Engineer: This site on a bacterial RNA methyltransferase mixes greasy side chains with acidic ones and exposed backbone, so a binder must cover nonpolar surface without stranding polar groups away from water.

The target sequence is: MVVKSQIKLIKSLHLKKNRQLHGRFIVEGLKGIQEALSNGLIPYMLCTSSSDFEAVHGLDVPVEKITHAELSQMSALKNPNGFLGVFQIPKPPSIDFSDWILALDGLQDPGNLGTIIRLCDWFGLRHILCSENTVDAYNPKVVQATMGSIGRVHLHYVDLAASLATAPLEVVGTFMEGQSISSSKFCAPGILIMGNEGQGISKEIAALVSQKVSIPAHQTATTESLNVASAAGIALYEIRRSTS

The starting minibinder, 63 residues long, is: MRYFFFDDYSDSALRRAARLAIRRARRRGYRPGVDFVEDVFKNADPEELRVFLRAFRRVLREQ

Folding the sequences together gives this model.
Amino acid sequence: MVVKSQIKLIKSLHLKKNRQLHGRFIVEGLKGIQEALSNGLIPYMLCTSSSDFEAVHGLDVPVEKITHAELSQMSALKNPNGFLGVFQIPKPPSIDFSDWILALDGLQDPGNLGTIIRLCDWFGLRHILCSENTVDAYNPKVVQATMGSIGRVHLHYVDLAASLATAPLEVVGTFMEGQSISSSKFCAPGILIMGNEGQGISKEIAALVSQKVSIPAHQTATTESLNVASAAGIALYEIRRSTS
Amino acid sequence: MRYFFFDDYSDSALRRAARLAIRRARRRGYRPGVDFVEDVFKNADPEELRVFLRAFRRVLREQ
């Protein structure tokens, strides 16, 4: 049974300040909830408007019945998909410097962050360092875009300049004027930095980069830049290919 | 989370972090010394800073 105060709390989680205040975030959809549970995320509340009793029973945790109207009030989706869960925001484990780490300098778009989290999951990077002005990973649009990877990749919101200045790994940045990534050597794990969608890597962070790489445009290209999530995918592929 | 804890670093990771920090300082035109670390870490927890500065000074003496 869901009461009005619980609906108000869940609606409030669309705002970053309330996610931080309560330490909670929203996951929508049966598959996303199953992924979150299987990855050990702790549910605060699970709700459904679905009559699919087999799906509800299969979750093996209490699920509150709600109306379609109640779900629509709480949902971030234009067309809600019948299931909504509220989970505790996990405390990330200690950073493991034995493998590649991704760093994000002022990334703003929820879709780009969601895609990048999926890419890290795909390529086996467990840790992302985010500047404090990077879009919140627990934003419902980001969580939805990760397609479940949010439970497997650890997000650390840090003073990025301080973290990179004292990291025990070399710092690799993506720049227009860098060495082609296809000809670059990556003999040891490092920290790969992706920048802001419009501004790229800030001057402060750029000063900490030890190796600049680029993804060269074809000589006939007229576009000025590559999407940052696309660039991250290409860079991660080259890094993993060159070290396997 | 604004802080990280140097206590989580292995001894080898802490030494490597100190070596890289010295190199980063030199590339930015700093002379080796604690002032660079304090400038970069002006918002850091004082106990964490002390742990790192101890390693930083040790690596500086070895060079």
């Amino acid at each position: 049974m869901v009461v009005k105060s619980q609906i108000k709390l869940i609606k409030s989680l669309h705002l970053k300040k309330n996610r931080q205040l309560h330490g909670r975030f929203i996951v929508e959809g049966l598959k996303g909830i199953q992924e979150a549970l299987s990855n050990g995320l702790i549910p605060y509340m699970l709700c459904t408007s679905s009559s699919d009793f087999e799906a509800v029973h299969g979750l093996d945790v209490p699920v509150e019945k709600i109306t379609h109207a109640e779900l629509s009030q709480m949902s971030a989706l234009k067309n809600p998909n019948g299931f909504l869960g509220v989970f505790q925001i996990p405390k990330p484990p200690s950073i493991d410097f034995s493998d590649w780490i991704l760093a994000l300098d002022g990334l703003q778009d929820p879709g780009n962050l969601g895609t990048i989290i999926r890419l890290c999951d795909w390529f086996g990077l467990r840790h992302i360092l985010c500047s404090e002005n990077t879009v919140d990973a627990y934003n419902p649009k980001v969580v939805q875009a990760t397609m479940g990877s949010i439970g497997r990749v650890h997000l650390h919101y840090v003073d990025l300049a301080a973290s990179l200045a004292t990291a025990p790994l070399e710092v690799v940045g993506t720049f227009m004027e860098g060495q082609s990534i296809s000809s670059s050597k990556f003999c040891a794990p490092g920290i790969l930095i992706m920048g802001n969608e419009g501004q790229g890597i800030s001057k402060e962070i750029a000063a900490l980069v030890s190796q600049k790489v680029s993804i060269p445009a074809h000589q006939t290209a007229t576009t000025e830049s590559l999407n940052v999530a696309s660039a991250a995918g290409i860079a991660l592929y080259e890094i993993r290919r060159s070290t396997s | 989370m604004r802080y990280f804890f140097f206590d989580d670093y292995s001894d080898s990771a802490l030494r490597r972090a100190a070596r890289l920090a010295i190199r980063r300082a030199r590339r930015r035109g700093y002379r080796p010394g604690v002032d660079f670390v304090e400038d970069v870490f002006k918002n850091a927890d004082p106990e964490e800073l002390r742990v790192f500065l101890r390693a930083f000074r040790r690596v500086l003496r070895e060079q």

Analyst: All the structures and binding effects we discuss are computed, and none is measured. The starting design has no reliably predicted position on the target.

Engineer: Where does the binder mutant F5R stand relative to the start?

Analyst: Ahead in predicted binding, so it becomes the current lead. The binder now settles onto the target, yet R5, in a loop, makes no lasting contact with it. The contacts don't explain the gain.

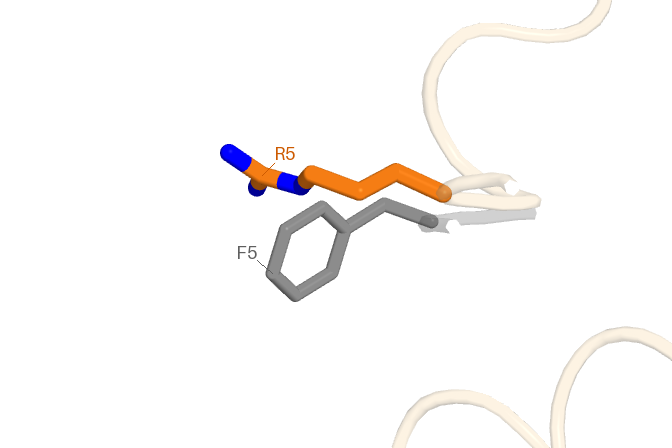
F5R is shown with the old side chain gray and the new one orange; target residues, otherwise blue, are too distant to draw. Only one of the repeated predictions is pictured each time, with dashes for its possible hydrogen bonds; the text goes by what most predictions agree on, which may be fewer bonds.

Engineer: Is binding impaired by Y3P?

Analyst: Yes, it's predicted to be impaired, so Y3 stays. This loop tyrosine only grazes target S163, but with proline the binder's placement becomes uncertain. Proline restricts the backbone and lacks an amide hydrogen, which may disturb the loop's shape.

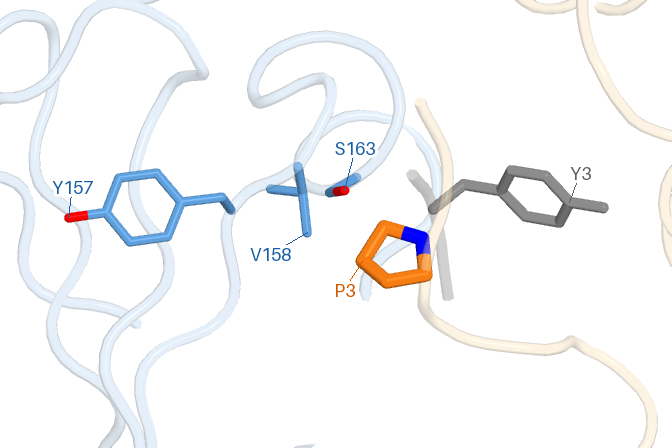
Y3P is shown with target Y157, V158 and S163.

Engineer: Quick check on Y9M: gain, loss, or wash?

Analyst: A predicted gain, and M9 is carried forward. Both side chains reach from the loop to target F97 and P168. The tyrosine's hydrogen bond to the backbone of target T166 disappears, as does binder A13's contact with P168. Flexible methionine may fit this nonpolar patch well enough to outweigh that.

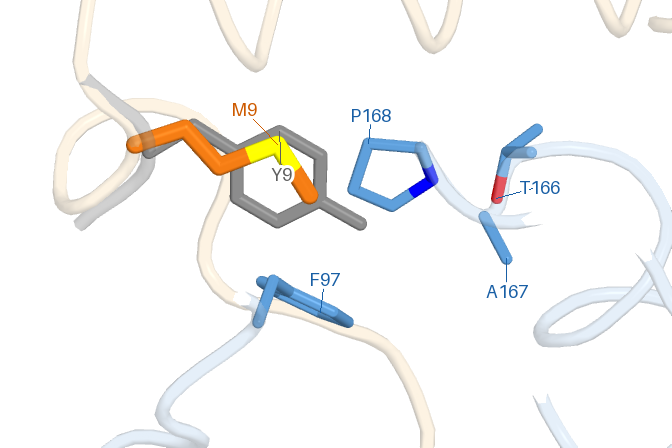
Y9M is shown with target F97, T166, A167 and P168.

Engineer: Where does a mutant with F4L, A17Y and R24Q stand against the current lead?

Analyst: Far behind in the predictions, with no dependable binding mode. In the lead, loop residue F4 lies against a largely hydrophobic target patch. On helix 1, A17 touches target P168, while R24 hydrogen-bonds to the target backbone at L164, A165, A167 and L169. Shorter, neutral glutamine would struggle to replace that network, but no single mutation can be blamed.

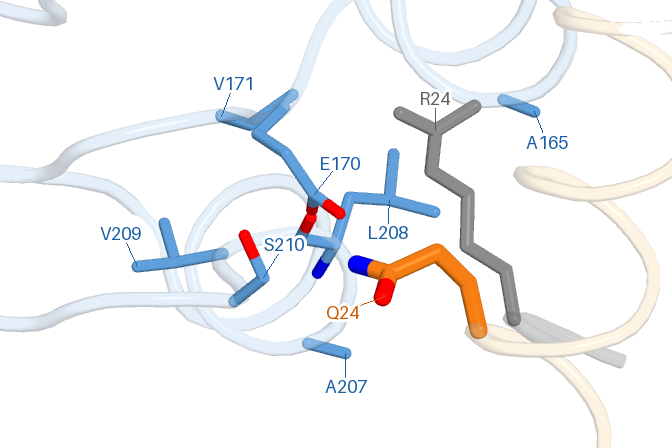
R24Q, overlaid on the earlier design's pose, is shown with target A165, E170, A207 and L208.

Engineer: Does F4I impair binding?

Analyst: No, predicted binding is about preserved, and the lead keeps F4. Phenylalanine contacts target I95, F97, L129, S163 and A167. Isoleucine retains only F97 and A167, and binder R16 loses its hydrogen bond to the backbone of target P168. A smaller hydrophobic group apparently suffices here.

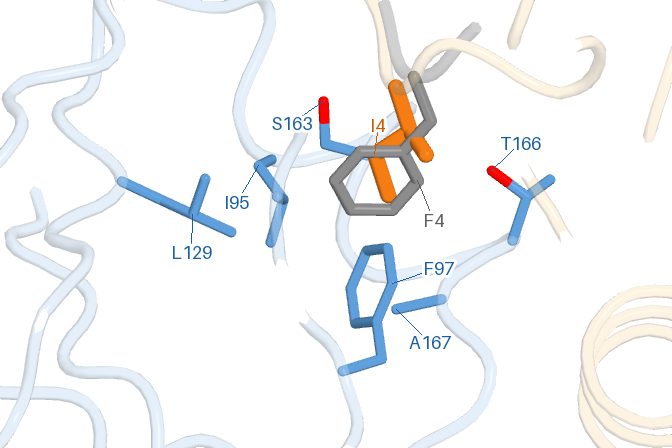
F4I is shown with target I95, F97, L129, S163 and A167.

Engineer: R2Y, D8Q and V40M together: gain, loss, or wash?

Analyst: A large predicted loss, leaving no clear placement. In the lead, R2 forms salt bridges with target E132 and D159, D8 hydrogen-bonds to target S94, and V40 on helix 2 rests against target A162 and A165. Removing a positive charge beside those acids is a plausible cost, though the other mutations could contribute.

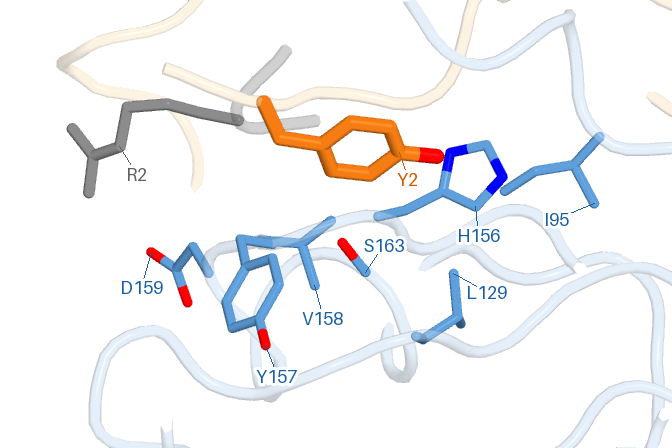
R2Y is shown with target Y157, V158, D159 and S163.

Engineer: How does the mutant carrying R16S, L20R and R23D compare with the current lead?

Analyst: It's predicted to fall far behind, without a settled orientation. These helix 1 positions face a target loop: R16 bonds to the backbone of P168, L20 covers P168 and L169, and R23 pairs with E170. The mutant shortens the first, charges the second and puts an acid opposite an acid at the third. Any of these could hurt.

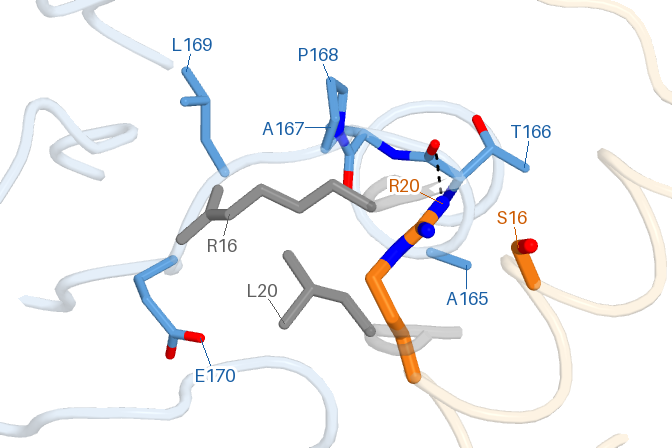
L20R and R16S are shown with target P168, L169 and E170.

Engineer: Is binding impaired by V40N alone?

Analyst: Yes, severely in the prediction, and the binder can't be placed reliably. Valine offers a nonpolar surface to the methyl groups of target A162 and A165. With its present neighbours, a polar amide may be poorly compensated for shedding water. The lead is unchanged.

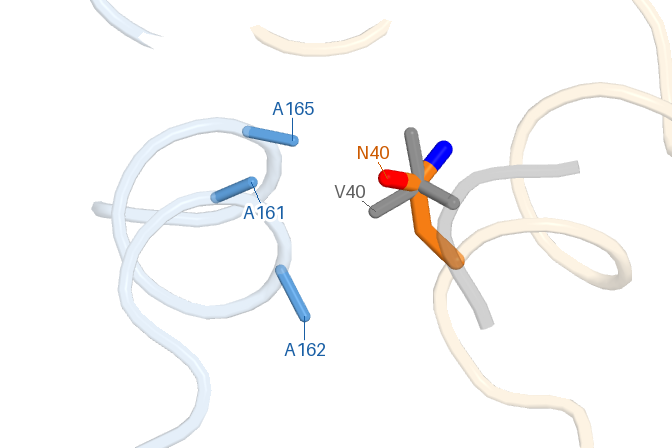
V40N is shown with target A161, A162 and A165.

Engineer: And D8E: gain, loss, or wash?

Analyst: A computed gain, so E8 joins the lead. Either acid hydrogen-bonds from the binder's loop to target S94. The extra methylene may allow a more comfortable geometry, but the contacts themselves show no difference.

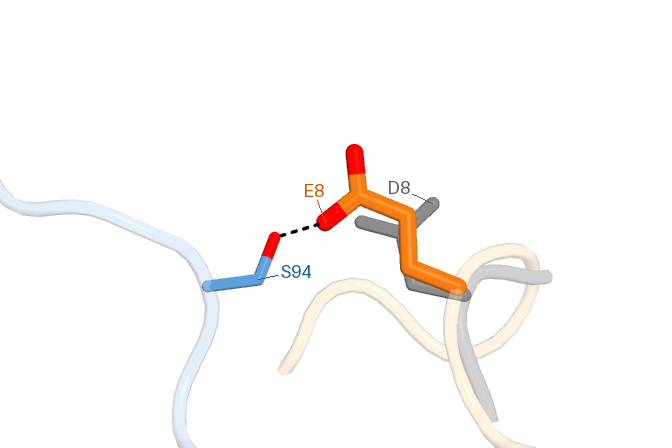
D8E is shown with target S94.

Engineer: Where does F4Y stand relative to the current lead?

Analyst: Behind it in predicted binding, so F4 remains. Tyrosine keeps target I95, F97, S163 and A167 and adds a hydrogen bond to the S163 backbone, but loses L129. Since isoleucine also loses L129 without an evident penalty, the likelier cost is putting a hydroxyl into greasy surroundings.

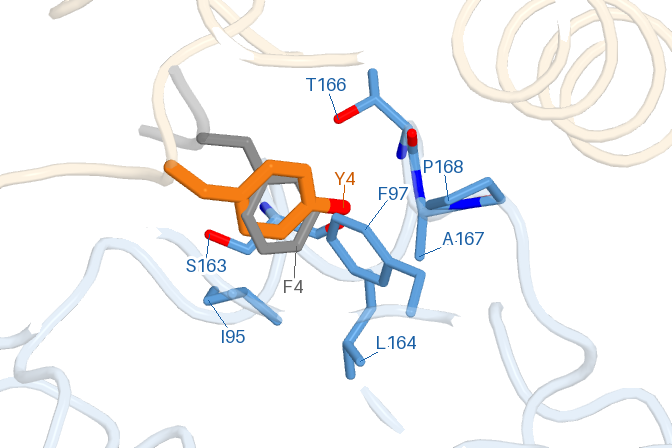
F4Y is shown with target I95, F97, S163 and A167.

Engineer: Does A17V impair binding?

Analyst: Yes, modelled binding is much worse, and no convincing complex emerges. A17 sits directly against the ring of target P168. Branched valine probably needs more room than exists there, holding helix 1 away from the target loop. Alanine stays.

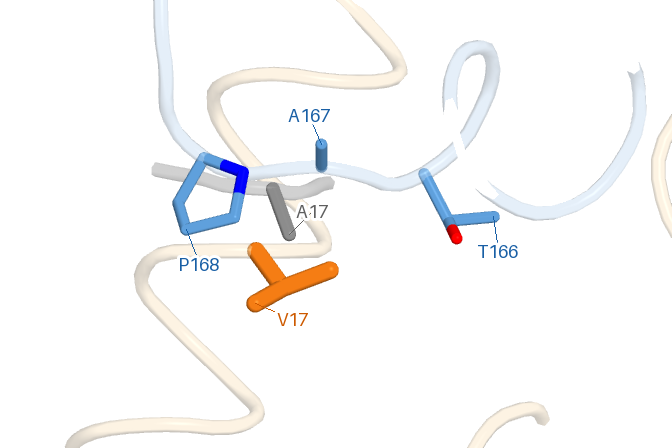
A17V is shown with target T166, A167 and P168.

Engineer: L20S with R24W and F41W: gain, loss, or wash?

Analyst: A large predicted loss, with the placement unresolved. Serine offers little of L20's cover for target P168 and L169, and tryptophan is unlikely to reproduce R24's backbone bonds. F41, on helix 2 against target A162 and T166, also becomes bulkier. Their separate effects are unknown.

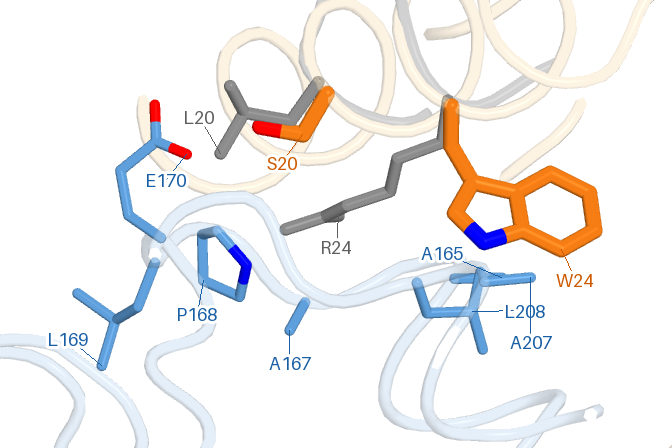
R24W and L20S, overlaid on the earlier design's pose, are shown with target A165, P168 and L169.

Engineer: Where does L20W by itself stand?

Analyst: Far behind the current lead, by prediction, and it has no well-defined binding mode. Leucine fits against target P168 and L169. Tryptophan is hydrophobic too, so size and shape seem to matter here, and its broad, rigid ring may not fit. L20 is retained.

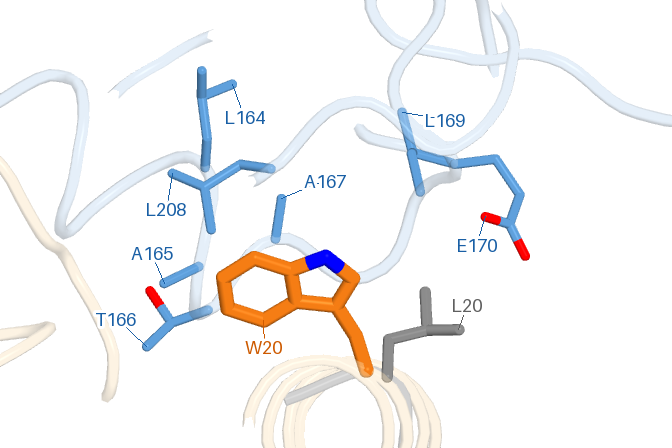
L20W, overlaid on the earlier design's pose, is shown with target A165, A167, L169 and E170.

Engineer: Is binding impaired by F52Y?

Analyst: Yes, it's predicted to be greatly impaired, so F52 stays. Either ring reaches from helix 3 to target T166, but in the mutant binder V40 loses target A165 and binder F41 loses target A162. The added hydroxyl may shift how the helices sit together, pulling helix 2 out of position.

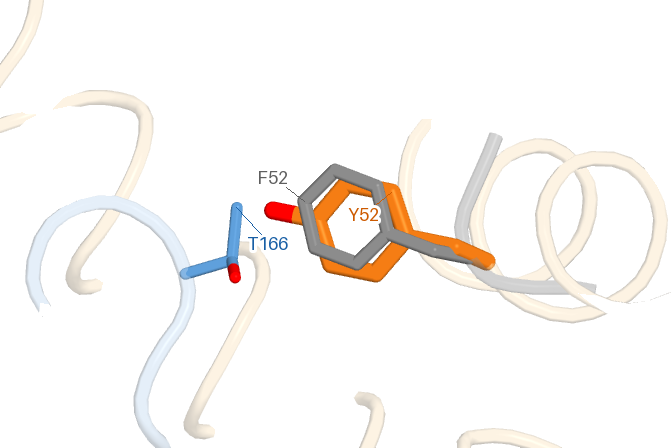
F52Y is shown with target T166.

Engineer: F4R, L20A and A21S together: gain, loss, or wash?

Analyst: A large predicted loss, with no trustworthy placement, so the lead stands. Arginine brings a charge to F4's greasy target patch, and alanine would leave target P168 and L169 less covered. A21, on helix 1, only brushes target A165. The first two mutations look costlier, but this mutant can't separate them.

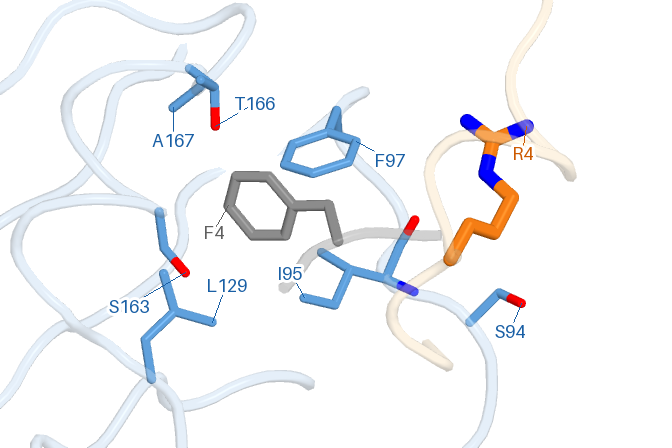
F4R, overlaid on the earlier design's pose, is shown with target I95, F97, L129 and A167.

Engineer: Where does a mutant with F6Y, V40N and F41L stand relative to the current lead?

Analyst: Far ahead in predicted binding, and all three enter the lead. In the loop, Y6 keeps phenylalanine's contact with target T166 and adds a hydrogen bond to it. On helix 2, N40 keeps target A162 but gives up A165, while L41 keeps T166 but gives up A162. Binder Y3 also gains a hydrogen bond to target D159.

V40N alone is strongly disfavored in an earlier lead, so its effect seems to depend on context. Perhaps the smaller leucine lets the region repack around the new polar groups, but no mutation can take the credit individually.

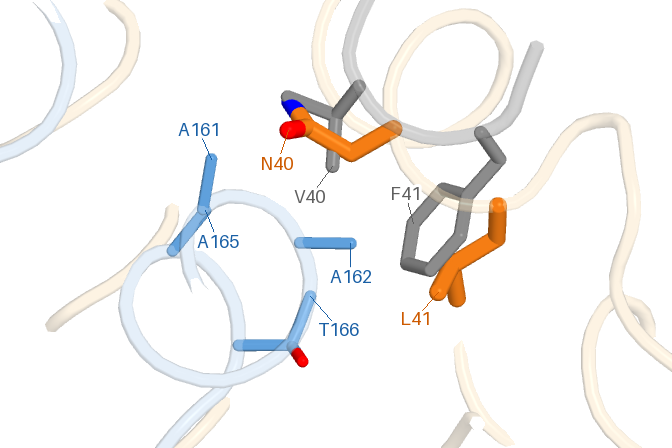
V40N and F41L are shown with target A161, A162, A165 and T166.

Engineer: Is binding impaired by Y6W?

Analyst: Yes, heavily in the prediction, so Y6 stays. Tryptophan still touches target T166 but loses the hydrogen bond. Binder R2 loses its salt bridge with target D159 and its packing against E132, and binder N40 leaves target A162, although binder R28 gains target L208. The larger ring may nudge the whole binder out of register.

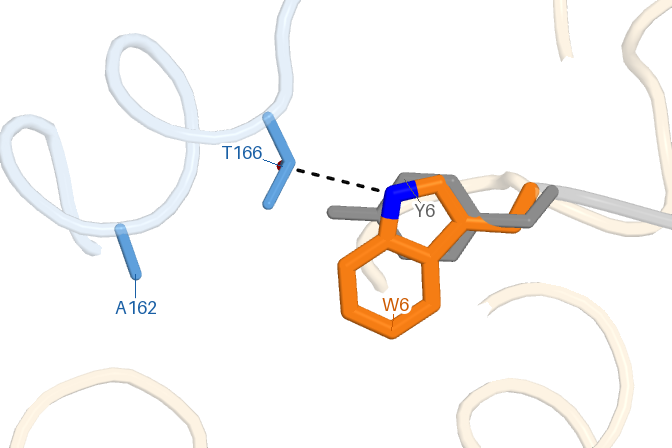
Y6W is shown with target A162 and T166.

Engineer: Which design is best overall?

Analyst: The one carrying F5R, F6Y, D8E, Y9M, V40N and F41L. Its predicted binding is far better than the start's, and its interface is modelled with confidence.

Its sequence is: MRYFRYDEMSDSALRRAARLAIRRARRRGYRPGVDFVEDNLKNADPEELRVFLRAFRRVLREQ

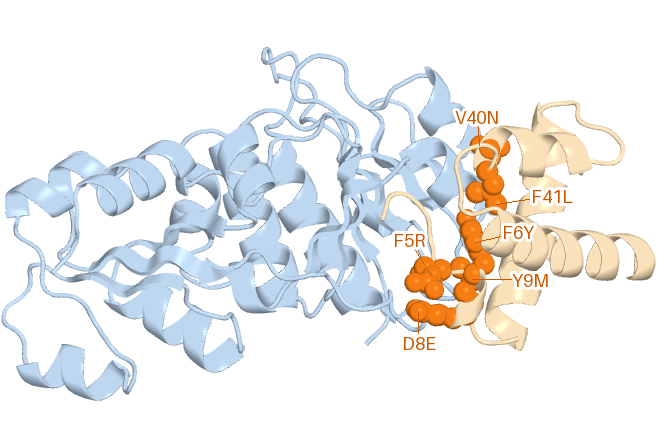
The final complex is shown with the target pale blue, the binder pale orange and the side chains that differ from the start as orange spheres.

Engineer: So what does this target want from a binder?

Analyst: In the binder's loop, the predictions favor phenylalanine or isoleucine at position 4 and methionine at 9, over the nonpolar patch around target F97. Polar contacts surround them: arginine at 2 for target E132 and D159, tyrosine at 6 for T166, and glutamate at 8 for S94.

On helix 1, they favor a small alanine at 17 and leucine at 20 against target P168. Arginines at 23 and 24 meet target E170 and the exposed backbone, though, like R2, neither is mutated alone. On the other helices, they favor phenylalanine at 52, and N40 and L41 as a set with Y6.

They disfavor proline at 3, a hydroxyl on the rings at 4 or 52, extra bulk at 17, tryptophan at 6 or 20, and asparagine at 40 introduced by itself.